Biochemist: Our target, a VOC family protein from Paenibacillus, mixes charged, polar and greasy side chains on its surface. How can an antibody Fv bury the greasy ones without stranding the charges?

Target: MLVKGFNHLTINVKNLDKSLDFYTQILGLMIRHKGNKDPYLEWGTAWICLVEQENYSENIERKLGFDHIAFYIEEEYFMDAVKVLQENEVHIVRGPIQRGLGWTINFLDPDGIQLELHTSNLEERMKIWK

Starting Fv: VH: QVQLQQSGPELVRPGASVKMSCKASGYTFTSYYMHWVKQRPGQALEWIGMIGLKTGIATLNQKFRGKATLNVDKSSNTAYMQLSSLTSEDSAVYYCARYSSLKLYWGQGTTLTVSS VL: DIQMTQSPASLSASVGETVTITCRASENIGLLLTWYQQKQGKSPQLLVYNADSLEEGVPSRFSGSGSGTQFSLKINSLQPEDFGGYFCQHITNRILTFGGGTKLEVK

Modelled complex:
Amino acid sequence: MLVKGFNHLTINVKNLDKSLDFYTQILGLMIRHKGNKDPYLEWGTAWICLVEQENYSENIERKLGFDHIAFYIEEEYFMDAVKVLQENEVHIVRGPIQRGLGWTINFLDPDGIQLELHTSNLEERMKIWK
Amino acid sequence: QVQLQQSGPELVRPGASVKMSCKASGYTFTSYYMHWVKQRPGQALEWIGMIGLKTGIATLNQKFRGKATLNVDKSSNTAYMQLSSLTSEDSAVYYCARYSSLKLYWGQGTTLTVSS
Amino acid sequence: DIQMTQSPASLSASVGETVTITCRASENIGLLLTWYQQKQGKSPQLLVYNADSLEEGVPSRFSGSGSGTQFSLKINSLQPEDFGGYFCQHITNRILTFGGGTKLEVK
Repeated sequence: MLVKGFNHLTINVKNLDKSLDFYTQILGLMIRHKGNKDPYLEWGTAWICLVEQENYSENIERKLGFDHIAFYIEEEYFMDAVKVLQENEVHIVRGPIQRGLGWTINFLDPDGIQLELHTSNLEERMKIWK
Repeated sequence: QVQLQQSGPELVRPGASVKMSCKASGYTFTSYYMHWVKQRPGQALEWIGMIGLKTGIATLNQKFRGKATLNVDKSSNTAYMQLSSLTSEDSAVYYCARYSSLKLYWGQGTTLTVSS
Repeated sequence: DIQMTQSPASLSASVGETVTITCRASENIGLLLTWYQQKQGKSPQLLVYNADSLEEGVPSRFSGSGSGTQFSLKINSLQPEDFGGYFCQHITNRILTFGGGTKLEVK
């Protein structure tokens, strides 16, 4: 099986208008396709689809499954991103914090989905693990 | 429906200061910011800056640093803009606007006339 | 910062003609482009948002198109009330940018 990489992420959101304001105005994603309540967003090269699910329950407890997803950000832009998140009172889970040679920050979207910005990659990370 | 009600027209002398307001009402918004925009007669729209409605933190266009000061009163859902050291170049219509649901919602504008 | 270049700056046309106004972004902005009509002395009136979504109550003779860096507003079969000002607008990283505007005048 020859997989070429990550393709996209789909996130269920309770209120699409609220989520679009967050993702486009706080995080700066582009809208590539508006769909019918299922827009396609782009964050650098990452494809993210939001799907409005008004009747889904919020997940306020930790459960087995996805914990978070991380996106790459160049180190030179990292502290500006941290400032934007802090100034907008985005829920910071942890960080800014150094992880090996890189920096990370973890935060929640409006529905409690945990996102991470990370300045390093797997290859650099493996240089310090033996 | 988003409703933005701006304060009335102002006639002021050069060198003075003026403070104008923009009161928001309507359904719950997902917007994080109030924007301010300047338009001189016959000219294009010009972004002055924005202020976080929850944080009170403002970001100004470099051109308006030292000219404009933005504030918010969270208890009344009212944003304020003060313009200082007024000159004839400050004579314009000033709009507030909120971004929500991929749209800007505009106030009706406040006309400022700076005249000797 | 993203620059919006709008053309033409002025345009003369007759009732019944079809006209096109364009905006070009200095970088890829996806679909986040909005078109406004502005009559003299009035606040901007929304025509099209998200590149091609027609605002409720706007006549279907208005249409938007484009993505990325090139966007157009088309007005089919001009009516007398369509003469006035037109602007494009984009918002990225919470910064509003506007096109320079187009004056649409009766010939």

Structural biologist: The structures and binding changes here are all computed, not measured. Numbering is sequential along each chain. Each mutant is built on and compared with the reference, the best design so far.

Biochemist: Does heavy-chain p.Ser101Ala with light-chain p.Ser53Asp reduce affinity?

Structural biologist: No, predicted affinity rises, making this the reference. The starting Fv has no reliable docking position. Now Ala101 in CDR-H3 rests against target Asp17, its backbone hydrogen-bonding to target Asp21, while Asp53 in CDR-L2 forms a salt bridge with target Lys34. Either could be anchoring the complex.

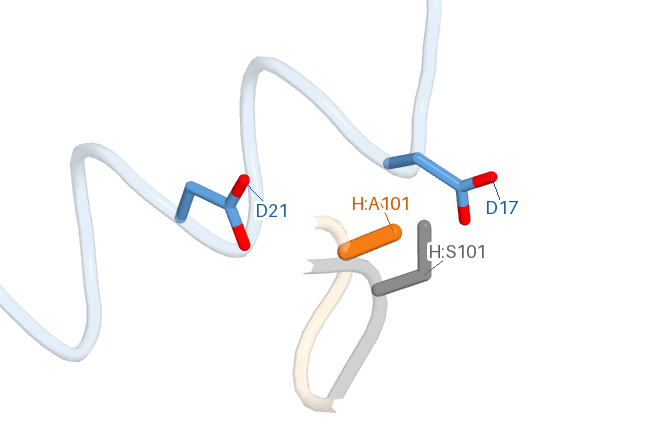
Heavy-chain p.Ser101Ala with target Asp17 and Asp21; old side chains are gray, new ones orange and target residues blue. Throughout, dashed lines are the polar contacts of just the one model drawn; the description keeps to bonds found in a majority of the models.

Biochemist: Is it true that heavy-chain p.Tyr32Glu with light-chain p.Asn28Phe leaves binding unaffected?

Structural biologist: Yes, essentially, in the prediction, so the reference stays. Glu32 gives up tyrosine's packing on target Ile26, while Phe28 keeps target Met30 and adds Arg32. Loss and gain may cancel.

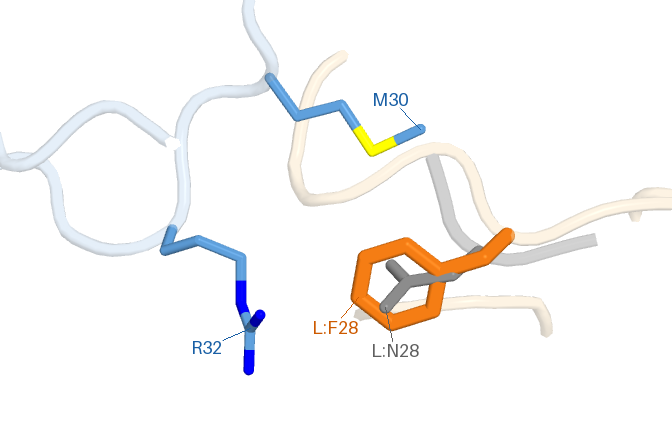
Light-chain p.Asn28Phe with target Met30 and Arg32.

Biochemist: Does the mutant with light-chain p.Ile91Leu and p.Arg94Lys hold on as well as before?

Structural biologist: No, it is predicted to hold less well. In CDR-L3, Leu91 meets target Gln25 as isoleucine does, but Lys94 only grazes target Val84, where arginine packs. Losing the broad guanidinium group may matter, though neither mutation is isolated.

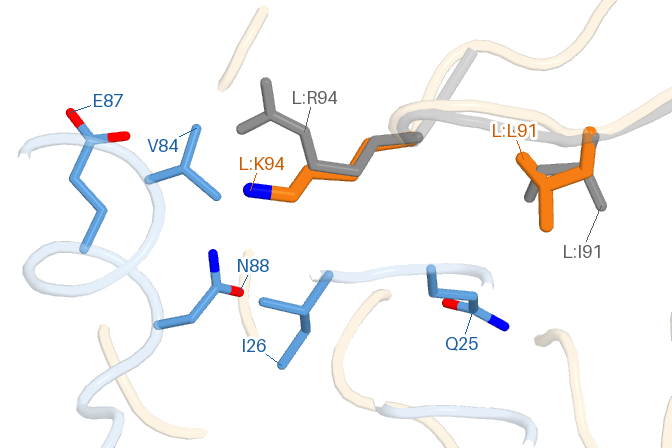
Light-chain p.Arg94Lys and p.Ile91Leu with target Gln25, Ile26, Val84, Glu87 and Asn88.

Biochemist: What happens with heavy-chain p.Tyr32Gln plus light-chain p.Thr92Gln?

Structural biologist: Predicted binding improves, and this becomes the reference. Gln32 abandons target Ile26 and merely brushes Asn88; Gln92 skims target Gln25, where threonine has no stable contact. The benefit may be indirect, since heavy-chain Thr30 now packs against target Asp17 and Lys18 and hydrogen-bonds to Asp21.

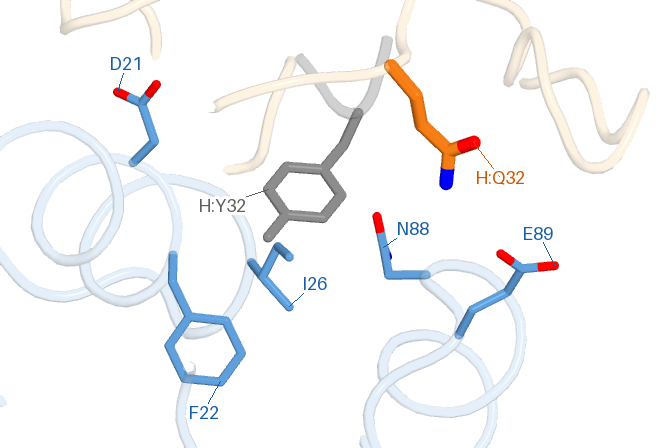
Heavy-chain p.Tyr32Gln with target Asp21, Phe22, Ile26, Asn88 and Glu89.

Biochemist: Should light-chain p.Ile29Tyr with p.Leu31Asp be avoided?

Structural biologist: Yes, modelled binding drops. Either residue at 29 hardly reaches target Met30. Leu31 in CDR-L1 lies along target Ile31, Arg32, His33 and Lys34; aspartate keeps the backbone hydrogen bond to Ile31 but packs only against Arg32. Despite the nearby positive charges, nonpolar coverage seems more useful here.

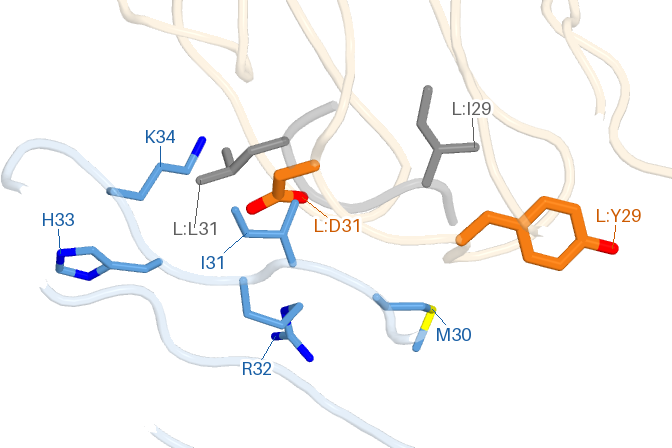
Light-chain p.Leu31Asp and p.Ile29Tyr with target Met30 through Lys34.

Biochemist: True or false: the mutant with light-chain p.Leu31Tyr and p.Ile91Thr binds less tightly than the reference.

Structural biologist: True, as predicted. Tyr31 covers the same stretch as leucine but loses the backbone hydrogen bond to target Ile31, perhaps because the ring pushes the chains apart. Thr91 still meets target Gln25, yet could share the blame.

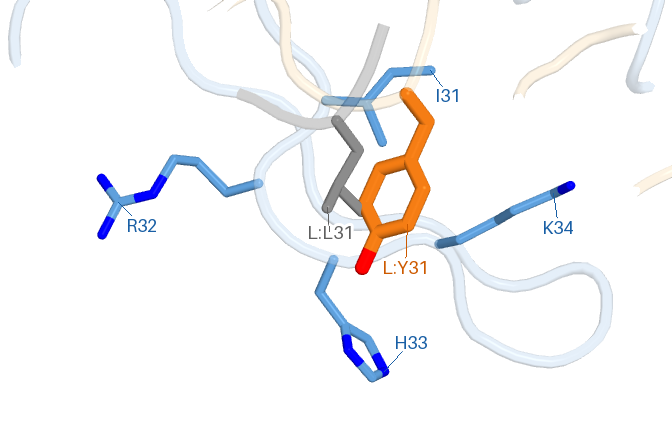
Light-chain p.Leu31Tyr with target Ile31, Arg32, His33 and Lys34.

Biochemist: Do heavy-chain p.Tyr33Leu and p.Ser100Phe reduce affinity?

Structural biologist: Yes, predicted affinity falls sharply. Tyr33 in CDR-H1 packs against and hydrogen-bonds to target Asn88, which leucine scarcely reaches. Phe100, like serine, only skims target Asp21, and heavy-chain Thr30 and Tyr99 lose their hold on that aspartate. The added bulk may unsettle the neighbouring loops.

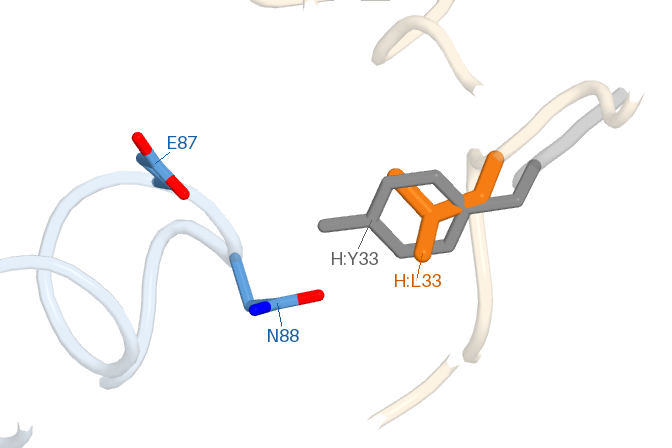
Heavy-chain p.Tyr33Leu with target Glu87 and Asn88.

Biochemist: Is it true that heavy-chain p.Ile57Thr with p.Tyr99Phe leaves binding unaffected?

Structural biologist: Yes, computed binding is about level, and the reference stands. Thr57 in CDR-H2 loosens isoleucine's contact with target Glu87. Phe99 loses target Asp21 but stays against Gln25, so the hydroxyl looks dispensable in this pairing.

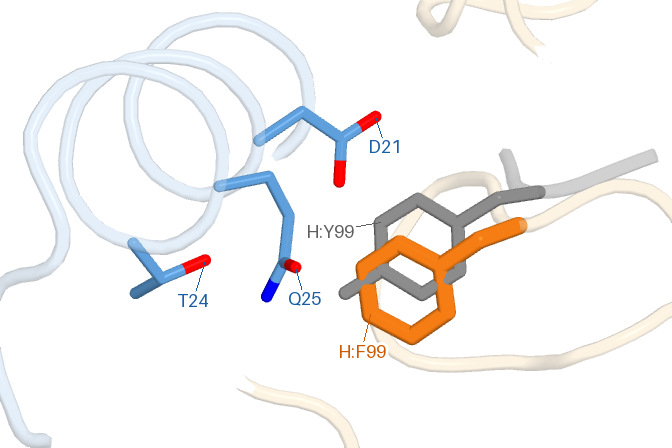
Heavy-chain p.Tyr99Phe with target Asp21, Thr24 and Gln25.

Biochemist: Does heavy-chain p.Ile57Thr alone hold on as well as the reference?

Structural biologist: No, the predicted hold is weaker. Threonine does pack on target Glu87 here, but heavy-chain Thr55 slips off target Glu89, Thr30 off Asp17 and Tyr99 off Asp21. Isoleucine's larger surface may seat the loop better, and Phe99 may compensate in the paired mutant, though the contacts don't show how.

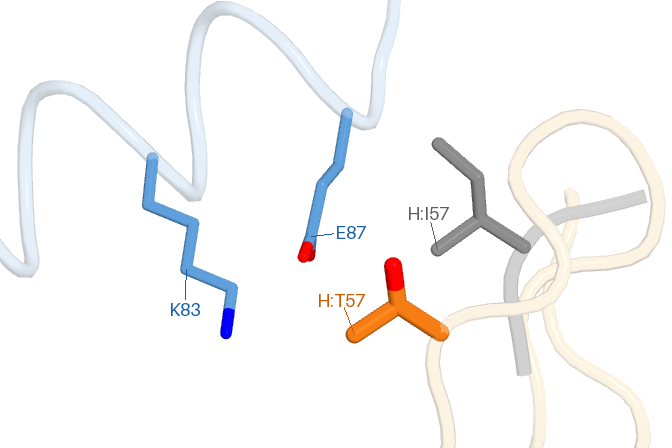
Heavy-chain p.Ile57Thr with target Lys83 and Glu87.

Biochemist: What happens if we go with heavy-chain p.Tyr33Val and light-chain p.Asp52Asn?

Structural biologist: Binding is expected to weaken. The short Val33 loses target Asn88 altogether, and Asn52 trades a salt bridge with target Lys34 for a hydrogen bond without the charge pairing. Either loss could be responsible.

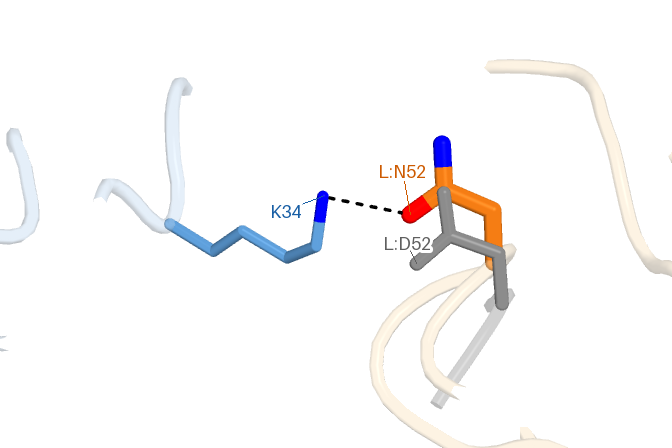
Light-chain p.Asp52Asn with target Lys34.

Biochemist: Should light-chain p.Leu32Met be avoided?

Structural biologist: No, it boosts predicted binding and becomes the reference. Leucine just grazes target Gln25, whereas methionine settles against target Thr24, Met30 and Ile31. Its longer, flexible side chain probably fits this largely nonpolar patch better. Light-chain Asn93 also gains backbone hydrogen bonds to target Thr24 and Gln25, and Ile91 swaps packing on Gln25 for a backbone hydrogen bond.

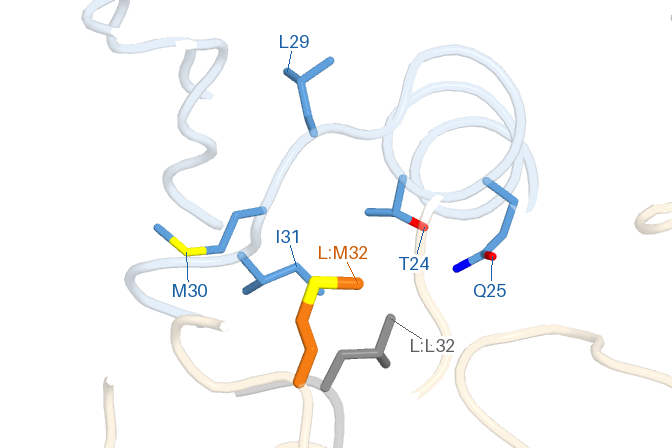
Light-chain p.Leu32Met with target Thr24, Gln25, Leu29, Met30 and Ile31.

Biochemist: True or false: the mutant with heavy-chain p.Ser31Arg and p.Tyr33Phe binds less tightly.

Structural biologist: False; predicted binding is roughly equal, so the reference is unchanged. Serine lightly touches target Asp21, while Arg31 brings a like charge near target Lys18. Phe33 replaces the hydrogen bond to target Asn88 with packing. Given the leucine and valine mutants, the ring may matter more than the hydroxyl, though each has a second mutation.

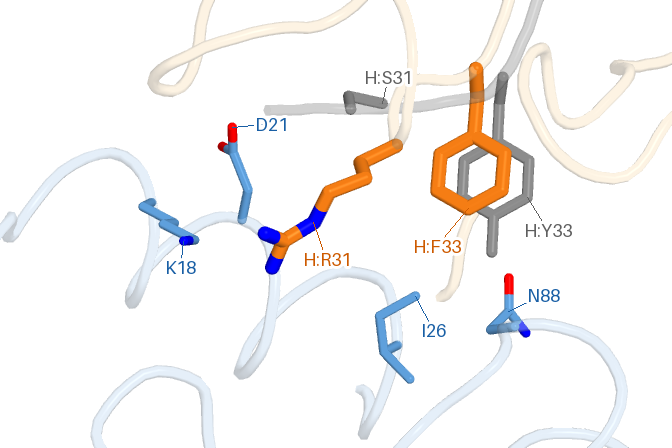
Heavy-chain p.Tyr33Phe and p.Ser31Arg with target Lys18, Asp21, Ile26 and Asn88.

Biochemist: Does heavy-chain p.Lys54Val reduce affinity?

Structural biologist: No, predicted affinity stays about the same, and we keep lysine. Both side chains only brush target Glu89, so the opposite charges apparently contribute little.

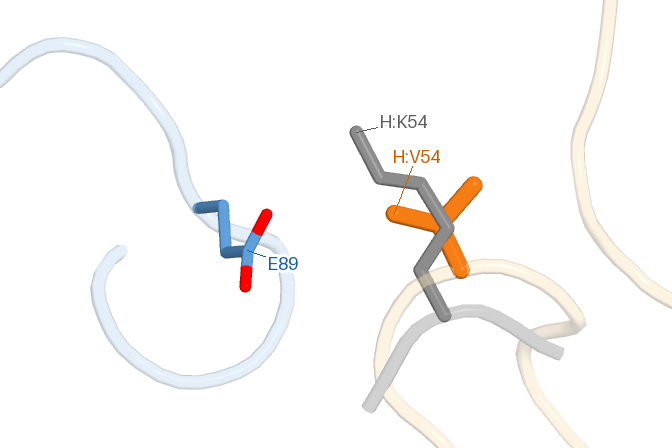
Heavy-chain p.Lys54Val with target Glu89.

Biochemist: Is it true that light-chain p.Ile29Pro leaves binding unaffected?

Structural biologist: No, predicted binding drops steeply. Isoleucine only skims target Met30 and Ile31, and proline still skims Met30. But light-chain Asn28 loses target Met30, and light-chain Leu31 loses target Lys34, despite new contacts elsewhere. Proline's rigid backbone plausibly reshapes CDR-L1.

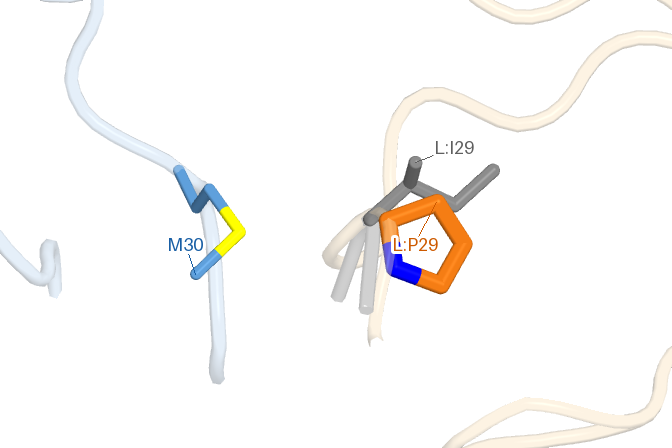
Light-chain p.Ile29Pro with target Met30.

Biochemist: Which design is best overall?

Structural biologist: The one carrying heavy-chain p.Tyr32Gln and p.Ser101Ala with light-chain p.Leu32Met, p.Ser53Asp and p.Thr92Gln. It has a confidently modelled interface and far better predicted binding than the start.

Final Fv: VH: QVQLQQSGPELVRPGASVKMSCKASGYTFTSQYMHWVKQRPGQALEWIGMIGLKTGIATLNQKFRGKATLNVDKSSNTAYMQLSSLTSEDSAVYYCARYSALKLYWGQGTTLTVSS VL: DIQMTQSPASLSASVGETVTITCRASENIGLMLTWYQQKQGKSPQLLVYNADDLEEGVPSRFSGSGSGTQFSLKINSLQPEDFGGYFCQHIQNRILTFGGGTKLEVK

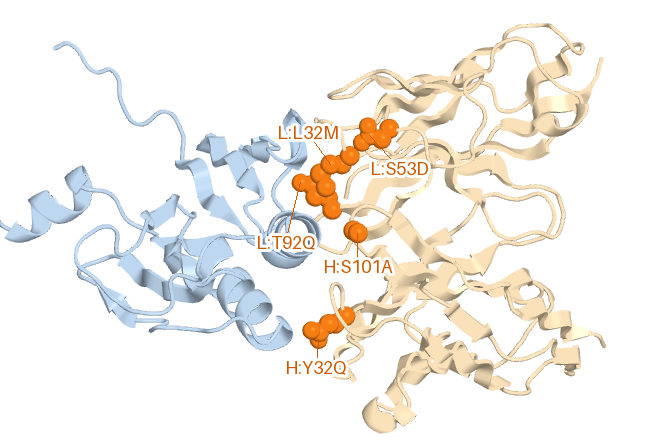
The whole final complex, target pale blue and binder pale orange, with side chains that differ from the start as orange spheres.

Biochemist: So what does this target want?

Structural biologist: On the light chain, the predictions favor flexible, nonpolar Met32 against target Thr24, Met30 and Ile31, with Leu31 alongside, its backbone bonded to target Ile31. Acidic residues at 52 and 53 pair with target Lys34. Light-chain residues 91 to 94, including Gln92 and Arg94, hydrogen-bond to the target's Thr24 to Gly28 stretch, largely through backbone.

On the heavy chain, they favor an aromatic ring at 33 against target Asn88, another at 99 against Gln25, and isoleucine at 57 against Glu87. Thr30, the small Ala101 and Leu102 cover the target helix around Asp17, Leu20 and Asp21.

They argue against proline at light-chain 29 and a lone threonine substitution at heavy-chain 57. Less certainly, since these mutations come in pairs, they disfavor aliphatic residues at heavy-chain 33, bulk at heavy-chain 100, aspartate or tyrosine at light-chain 31, lysine at light-chain 94, and removing the charge at light-chain 52.